# Fitting a minibinder to a radical SAM-linked protein

A binder for this site has to cover a hydrophobic patch of β-sheet while accommodating the lysines and arginine around it, whose charges are costly to take out of water. The target is a radical SAM-linked protein from Fervidobacterium, or possibly one domain of it, and the binder is a three-helix miniprotein of 78 residues.

Target sequence: MVLLFKKKGLLRFLSAIETSNAIIRTLIRAGLKIQYSEGFHPKPKVSFLDTVATGVIDLALYVSVKLEKTVDNLDIESLKRNIKEVSVKGLELAEIFPVEINLNEIVSAYEYVLFSRKILALDQVIYKHSGKSFVPSEVMKHYEVALKKGLYMVKYTVDRQKIFNPYLIDGVFLAIRTKAFSKETELRDLLTKNGGKPS

Starting binder: NRAATMEFLEVFADAVEEVPFALMEDTKESPNPDPDAEPYEKLLAVQAAFFAGQITLEEAKEQIEEVLEEFREDFANE

Predicted starting complex, target first:
């Protein structure tokens, strides 16, 4: 089963580990019967995509959950209601997809939107804390710049292997991950139309 | 006051997000780019005044709501 969450508000400042724990606790409190791994230290069979940097709003927080072998009698609407009732402020269930898929095998890219009060210098070299460097315009695919209500908005796609912390760009005051892709197809569309199988 | 600070941060986090979310959903005409149409700068001014102790929590919440109401009117009007 795949779930789409949104993480926003003050929750955007949770670490990756804190975010995953908050989601797992939410699912358990909602009454989901999750499969656990075998062995000495069983872990819940819950999968996440790449994490976002601290402070990034995540509208593409996809989670894959393996439920125990109960019958095909899942009441999706009841499950949505239960999850929403126990979710903390800033963590919102957007959708449930009753599909079995390995998200990490099919996801290839993400879409981000950045907001700034000034024109962003996307053609300059940026150094990561590790000492490695990149140029935003060289890793951003199909990026667009718009001025709306006195704010600069930059929308871009980035390959999964080339994701970077958008707050490294001087002037970014809010960054949002908006979409995930399997090749050229938005993951949300793939999960609703093709039962989660890429063509 | 720690409780007032936490409540302000929650209200401010929600307010800061409203403008970007509206702009991402914009599929038609943008309102006129008037200087009064820069609501993020106005929200930052309220935050600065609150942390400087120049306004109370209730005054800060009221001023934030005034900024958002002005934005909603400008954004909705053609």
């Amino acid at each position: 089963m795949v779930l789409l969450f949104k993480k926003k508000g003050l929750l955007r400042f949770l670490s990756a580990i804190e975010t995953s724990n908050a989601i797992i606790r939410t699912l358990i409190r909602a009454g989901l019967k999750i499969q656990y791994s075998e062995g000495f230290h069983p872990k819940p069979k819950v999968s996440f995509l790449d994490t976002v940097a601290t402070g990034v709003i995540d509208l593409a927080l996809y989670v894959s959950v393996k439920l125990e072998k109960t019958v095909d009698n899942l009441d999706i609407e009841s499950l949505k209601r239960n999850i929403k009732e126990v979710s903390v402020k800033g963590l919102e269930l957007a959708e449930i997809f009753p599909v079995e898929i390995n998200l990490n095998e099919i996801v290839s890219a993400y879409e981000y939107v950045l907001f700034s009060r000034k024109i962003l210098a996307l053609d300059q070299v940026i150094y990561k804390h590790s000492g490695k460097s990149f140029v935003p315009s060289e890793v951003m695919k199909h990026y667009e710049v718009a001025l709306k209500k006195g704010l600069y908005m930059v929308k871009y796609t980035v390959d999964r292997q080339k994701i970077f912390n958008p707050y490294l760009i001087d002037g970014v005051f809010l960054a949002i991950r908006t979409k995930a892709f399997s090749k050229e197809t938005e993951l949300r569309d793939l999960l609703t139309k093709n039962g989660g199988k890429p063509s | 006051n720690r409780a007032a600070t936490m409540e302000f941060l929650e209200v401010f986090a929600d307010a800061v997000e409203e403008v970007p979310f509206a702009l991402m959903e914009d599929t038609k005409e943008s309102p006129n780019p008037d200087p009064d149409a820069e609501p993020y700068e106005k929200l930052l001014a309220v935050q600065a005044a609150f942390f400087a102790g120049q306004i109370t929590l209730e005054e800060a919440k009221e001023q934030i709501e005034e900024v958002l109401e002005e934005f909603r009117e400008d954004f909705a009007n053609e």

All structures and outcomes here are computed predictions, and real binding may differ. Each round mutates the binder and compares the variant with the parent sequence, meaning the best design so far.

## Helix 1 and the following loop

What does Pro20Val do, where the proline in helix 1 rests against the target's Phe115 and Leu174?

It is predicted to strengthen binding greatly, and Val20 enters the parent sequence. Valine touches the same two residues, but the loop after the helix gains contacts: binder Glu29 meets target Ala146, Pro33 meets target Gly150, and Ser30 forms a backbone-to-backbone hydrogen bond with target Leu147. Binder Ala13 loses contact with target Leu10. Proline lacks the amide hydrogen that a regular helix needs, so replacing it probably repairs the helix and helps position the loop.

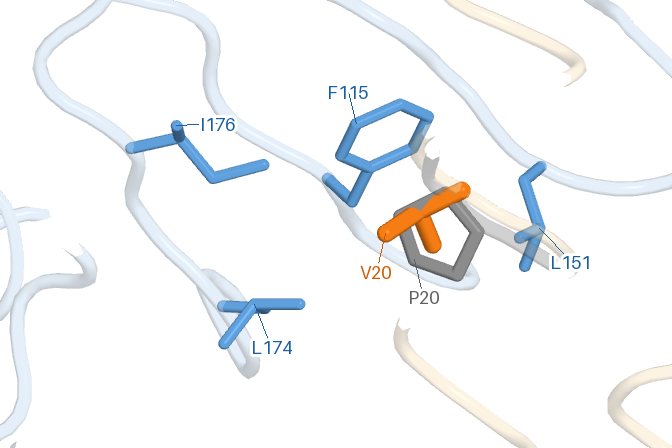
Pro20Val beside target Phe115, Leu151, Leu174 and Ile176, with the old side chain gray, the new one orange and target residues blue. Only one of the repeated predictions is pictured each time, with dashes for its possible hydrogen bonds; some don't hold up in repeat predictions, and the text doesn't count them.

How does Asp26Ser fare, at a loop residue whose backbone hydrogen-bonds to the target's Lys148?

The calculation finds little difference, and the parent sequence stays. Serine keeps the bond, while binder Pro33 slips away from target Gly150. A bond made through the backbone plausibly works with either small polar side chain.

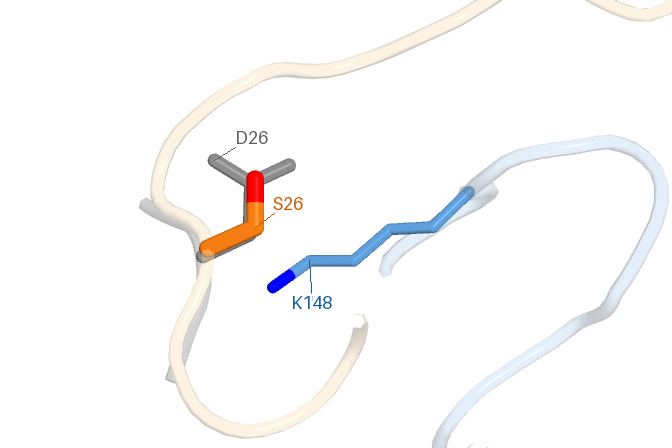
Asp26Ser next to target Lys148.

What about Ala13Thr, where the helix 1 alanine lies against the target's Gly9?

The two designs are about level by the score, so alanine remains. Threonine touches the same glycine, and its added methyl and hydroxyl groups appear to find no new partner.

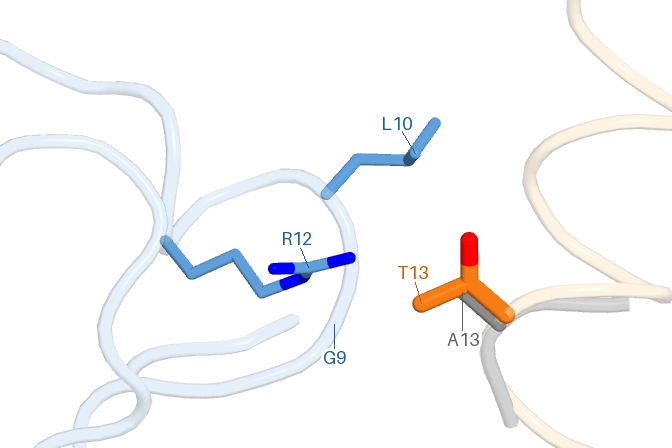
Ala13Thr with target Gly9, Leu10 and Arg12.

What follows from Glu17Asp, shortening a helix 1 side chain that leans on the target's Lys8 and Ile57 and hydrogen-bonds to its Gly9 backbone?

Predicted binding is essentially unchanged, and the mutation is left out. Aspartate holds the hydrogen bond but gives up the packing. Elsewhere, binder Glu10 gains a salt bridge to target Lys89, and binder Pro33 leaves target Gly150. The retained hydrogen bond may be what matters most at this position.

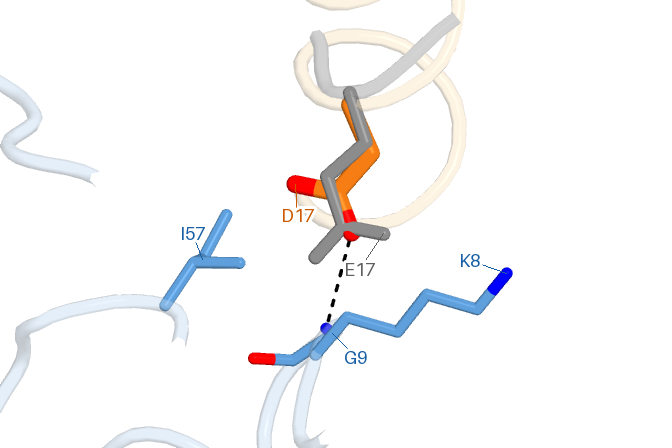
Glu17Asp among target Lys8, Gly9 and Ile57.

## Helices 2 and 3

What happens when Glu41Gly and Phe75Met come together, given that Glu41 in helix 2 pairs with the target's Arg117 and Phe75 in helix 3 has no lasting target contact?

The pair is favored by the calculation, and both mutations join the parent sequence. Gly41 scarcely reaches Arg117, while Met75 settles against target Lys149. Binder Glu38 leaves that lysine to take over the salt bridge with Arg117, and both it and binder Leu23 now touch target Leu151. The rearrangement may suit this charged rim better, but neither mutation can be credited separately.

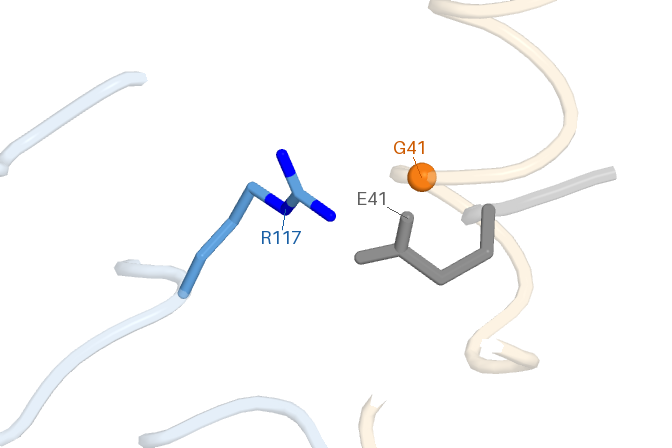
Glu41Gly near target Arg117.

## Helix 1 and the loop, revisited

How does Glu17Asp behave in this new parent sequence, where the glutamate still contacts the target's Lys8, Gly9 and Ile57?

Again the calculation has no clear preference, and glutamate stays. Aspartate retains only the hydrogen bond to Gly9, and binder Val20 picks up target Ile176. Either acid seems able to serve that backbone.

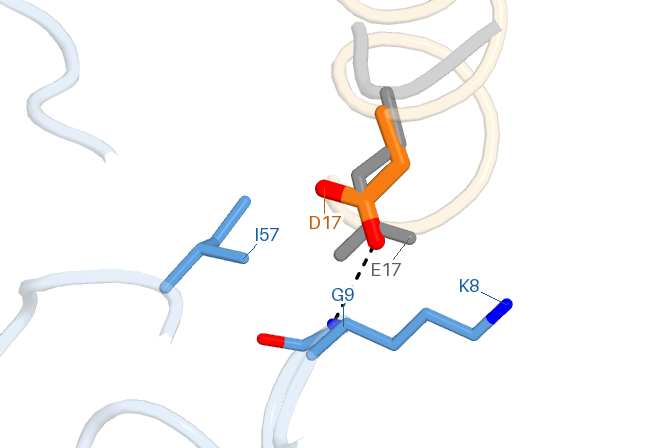
Glu17Asp in the updated binder, with target Lys8, Gly9 and Ile57.

And Ala13Thr, now that the alanine only grazes the target's Leu10?

It leaves predicted binding about where it was and is not kept. Threonine reaches target Gly9, a contact apparently too small to matter.

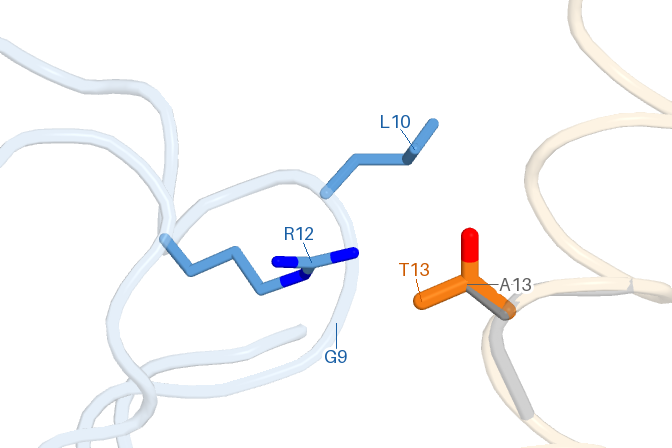
Ala13Thr facing target Gly9, Leu10 and Arg12.

What does Asp26Ser do here, with the aspartate's backbone still bonded to the target's Lys148?

The result is another near tie by the score, so aspartate is retained. The hydrogen bond survives and no other contact shifts, which again suggests that the negative charge contributes little.

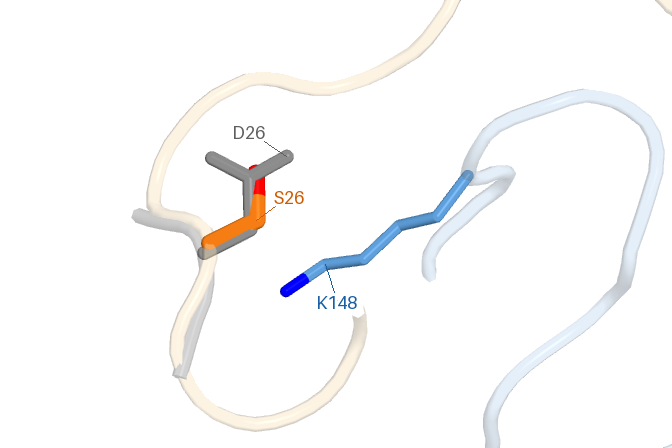
Asp26Ser in the updated binder, beside target Lys148.

What if Glu17Ile puts a hydrocarbon in place of the acid that touches the target's Lys8 and Ile57 and bonds to its Gly9?

This is predicted to weaken binding, and Glu17 stays. Isoleucine keeps the Ile57 contact but loses both Lys8 and the hydrogen bond, although the backbone of binder Pro35 gains a bond to target Arg117. Aspartate gives up packing without a clear penalty, so the likely cost here is the missing polar partner for Gly9.

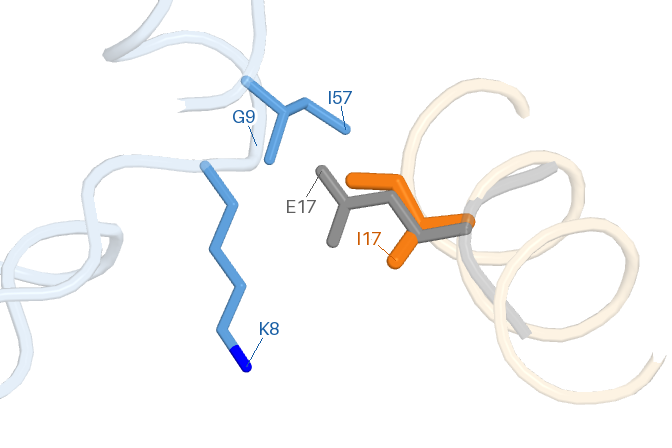
Glu17Ile with target Lys8, Gly9 and Ile57.

What comes of combining Ala13Thr and Asp26Ser, at residues that respectively brush the target's Leu10 and bond to its Lys148?

Together they are neutral in the calculation, as they are apart, and neither is carried forward. Thr13 touches target Gly9, Ser26 keeps its bond, and binder Ser30 adds a backbone hydrogen bond with target Lys149. Extra contacts in a model need not mean stronger predicted binding.

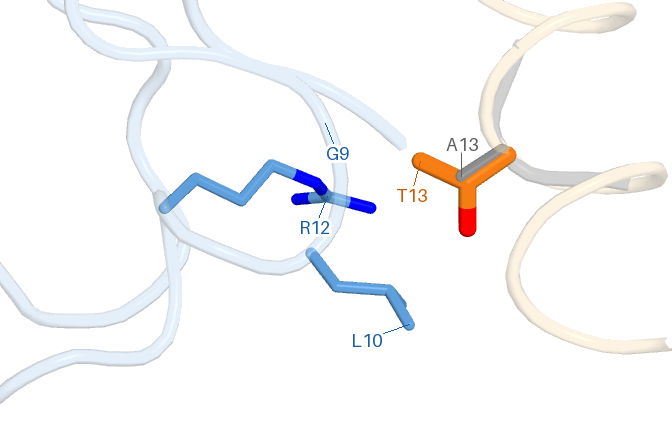
Ala13Thr from the double mutant, with target Gly9, Leu10 and Arg12.

How do Val16Phe and Glu29Phe fare, when the helix 1 valine just reaches the target's Phe173 and Leu174 and the loop glutamate rests on its Ala146?

The double mutant is inferior by the score and is dropped. Yet Phe16 now sits against both Phe173 and Leu174, Phe29 shifts to target Leu147, and binder Met24 gains target Thr178. These contacts do not explain the decline. Crowding or loss of an acid near the target's lysines could contribute, but the two mutations cannot be separated.

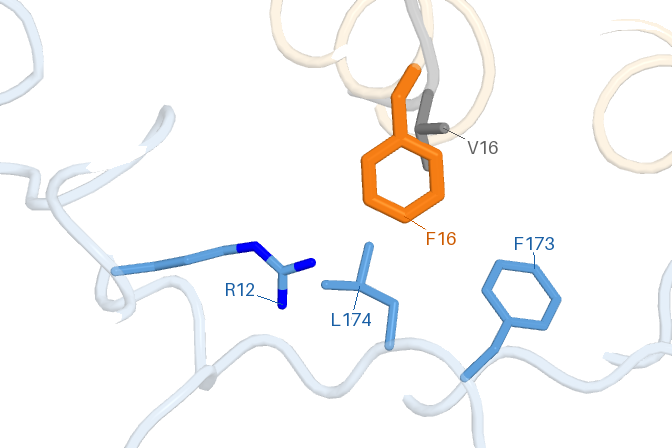
Val16Phe beside target Arg12, Phe173 and Leu174.

## Helix 3, away from the target

What is the effect of Lys61Leu, at a helix 3 lysine with no persistent target contact?

Computed binding hardly moves, and lysine remains. Leucine makes no steady contact either, so the position is probably too remote to affect the interface.

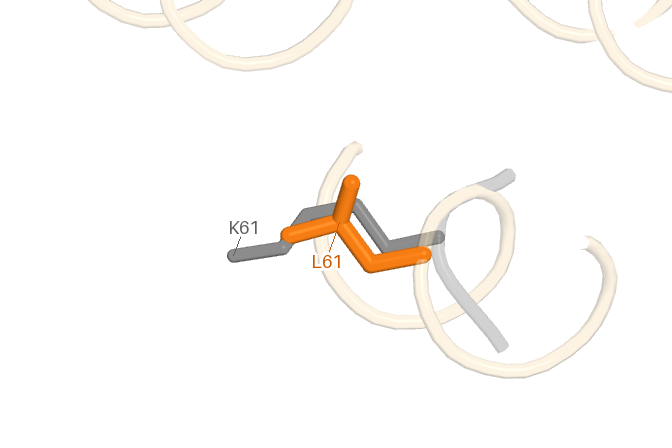
Lys61Leu, with no target residue close enough to be drawn.

## The hydrophobic patch and its margins

What do Glu29Asp and Asn32Phe do in the loop, where the glutamate touches the target's Ala146 and the asparagine has no regular target partner?

The variant is comparable to the parent sequence by the score and does not replace it. Asp29 only skims target residues 146 to 148, while Phe32 lies against target Leu147. Binder Met24 gains target Thr178, but binder Leu23 loses its backbone bond to target Lys148. Gains and losses may roughly cancel.

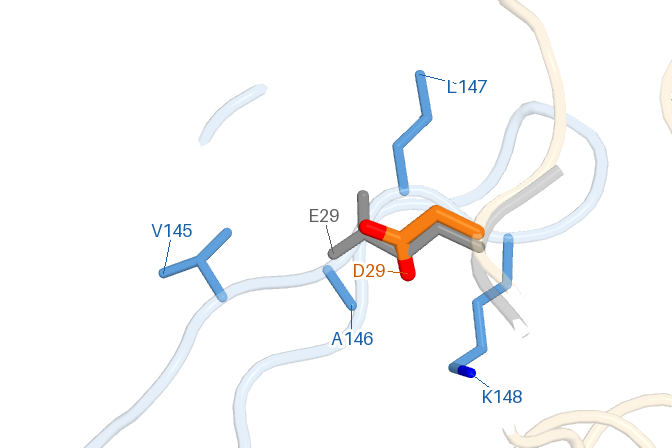
Glu29Asp along target Val145, Ala146, Leu147 and Lys148.

What about Val20Ala with Leu44Val, trimming a helix 1 residue on the target's Phe115 and Leu174 and a helix 2 residue on its Arg117?

Binding is expected to be much the same, and the parent sequence stands. Ala20 keeps only Phe115, Val44 withdraws from the target, and binder Val16 closes on target Phe173. Although alanine is tested only in this pair, the result suggests that the earlier gain at position 20 owes more to removing proline than to valine's shape.

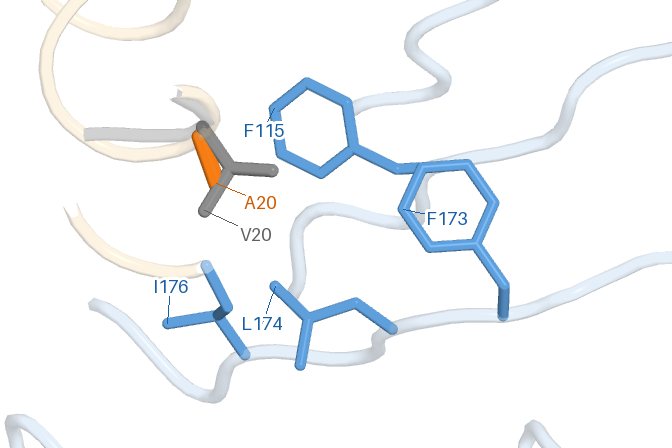
Val20Ala with target Phe115, Phe173, Leu174 and Ile176.

How does Met6Trp turn out, early in helix 1, where methionine makes only glancing contact with the target's Leu10?

The calculation rates the two about equally, so methionine stays. Tryptophan rests on Leu10, and binder Ser30 gains a backbone bond with target Lys149. At this margin the large ring may remain too exposed to add much.

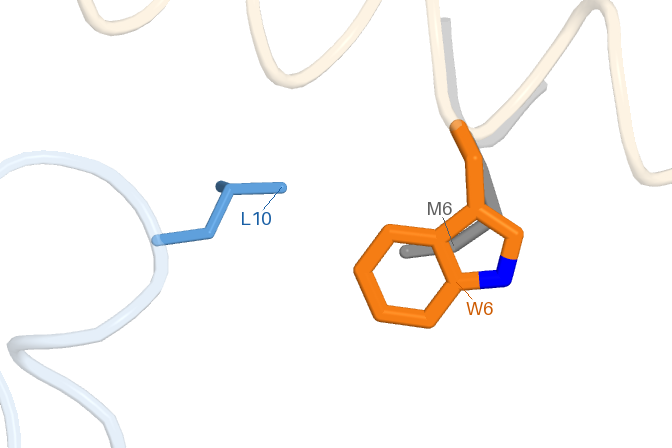
Met6Trp next to target Leu10.

## The loop leading into helix 2

What does Glu38Gly do, removing a loop side chain that forms a salt bridge with the target's Arg117 and lies against its Gly150 and Leu151?

It is superior by the score and is carried forward. Gly38 merely brushes target Lys149, but Arg117 finds other binder partners: Asp36 supplies a salt bridge, and Pro35 both packs against it and offers a backbone hydrogen bond. Binder Leu23 loses target Leu151, and binder Met75 loses target Lys149. Glycine's flexibility may let the loop fit more comfortably around the arginine.

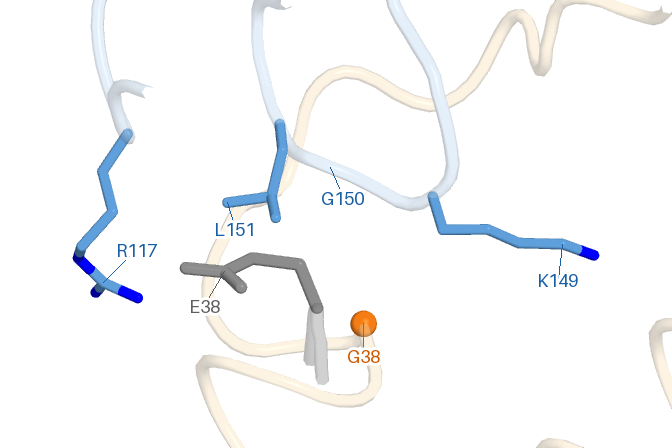
Glu38Gly with target Arg117, Lys149, Gly150 and Leu151.

## The whole interface

The best design of the series carries Pro20Val, Glu38Gly, Glu41Gly and Phe75Met. It is far superior to the start by the score, and its interface is predicted with confidence.

Final binder: NRAATMEFLEVFADAVEEVVFALMEDTKESPNPDPDAGPYGKLLAVQAAFFAGQITLEEAKEQIEEVLEEFREDMANE

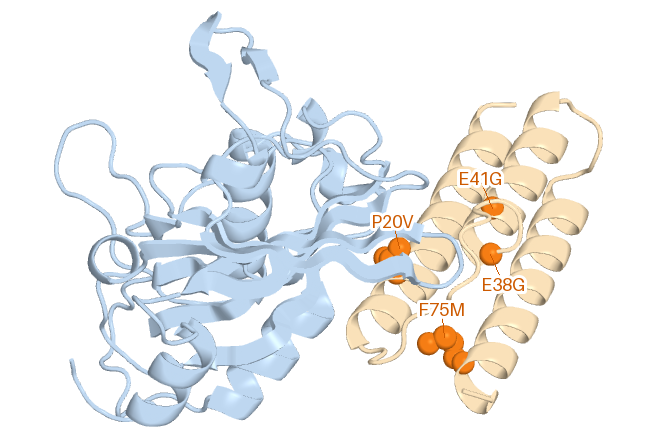
The final complex, with the target pale blue, the binder pale orange and side chains that differ from the start as orange spheres.

The predictions favor a binder whose first helix lays hydrophobic side chains across the sheet. Val20, Phe21, Leu23 and Met24 together cover the target's Ile57, Leu59, Val113, Phe115, Leu174 and Ile176. Position 20 suits valine and appears to tolerate alanine. Position 17 suits either acid, each able to hydrogen-bond to the target's Gly9 backbone.

Around that core, the favored model pairs binder Asp14, Asp36 and Glu78 with target Lys89, Arg117 and Lys149, respectively, and sets binder Tyr40 against target Arg117, Leu151 and Phe173. These roles, like those of Phe21, Leu23 and Met24, are untested by mutation. Backbone hydrogen bonds from binder positions 23, 26 and 30 hold the target's Leu147 and Lys148. Glycine is favored at binder position 38, and at 41 when accompanied by Met75.

The predictions argue against proline at 20, isoleucine at 17, and phenylalanines at 16 and 29 together, and they show no clear benefit from the larger side chains tried at 6 and 13.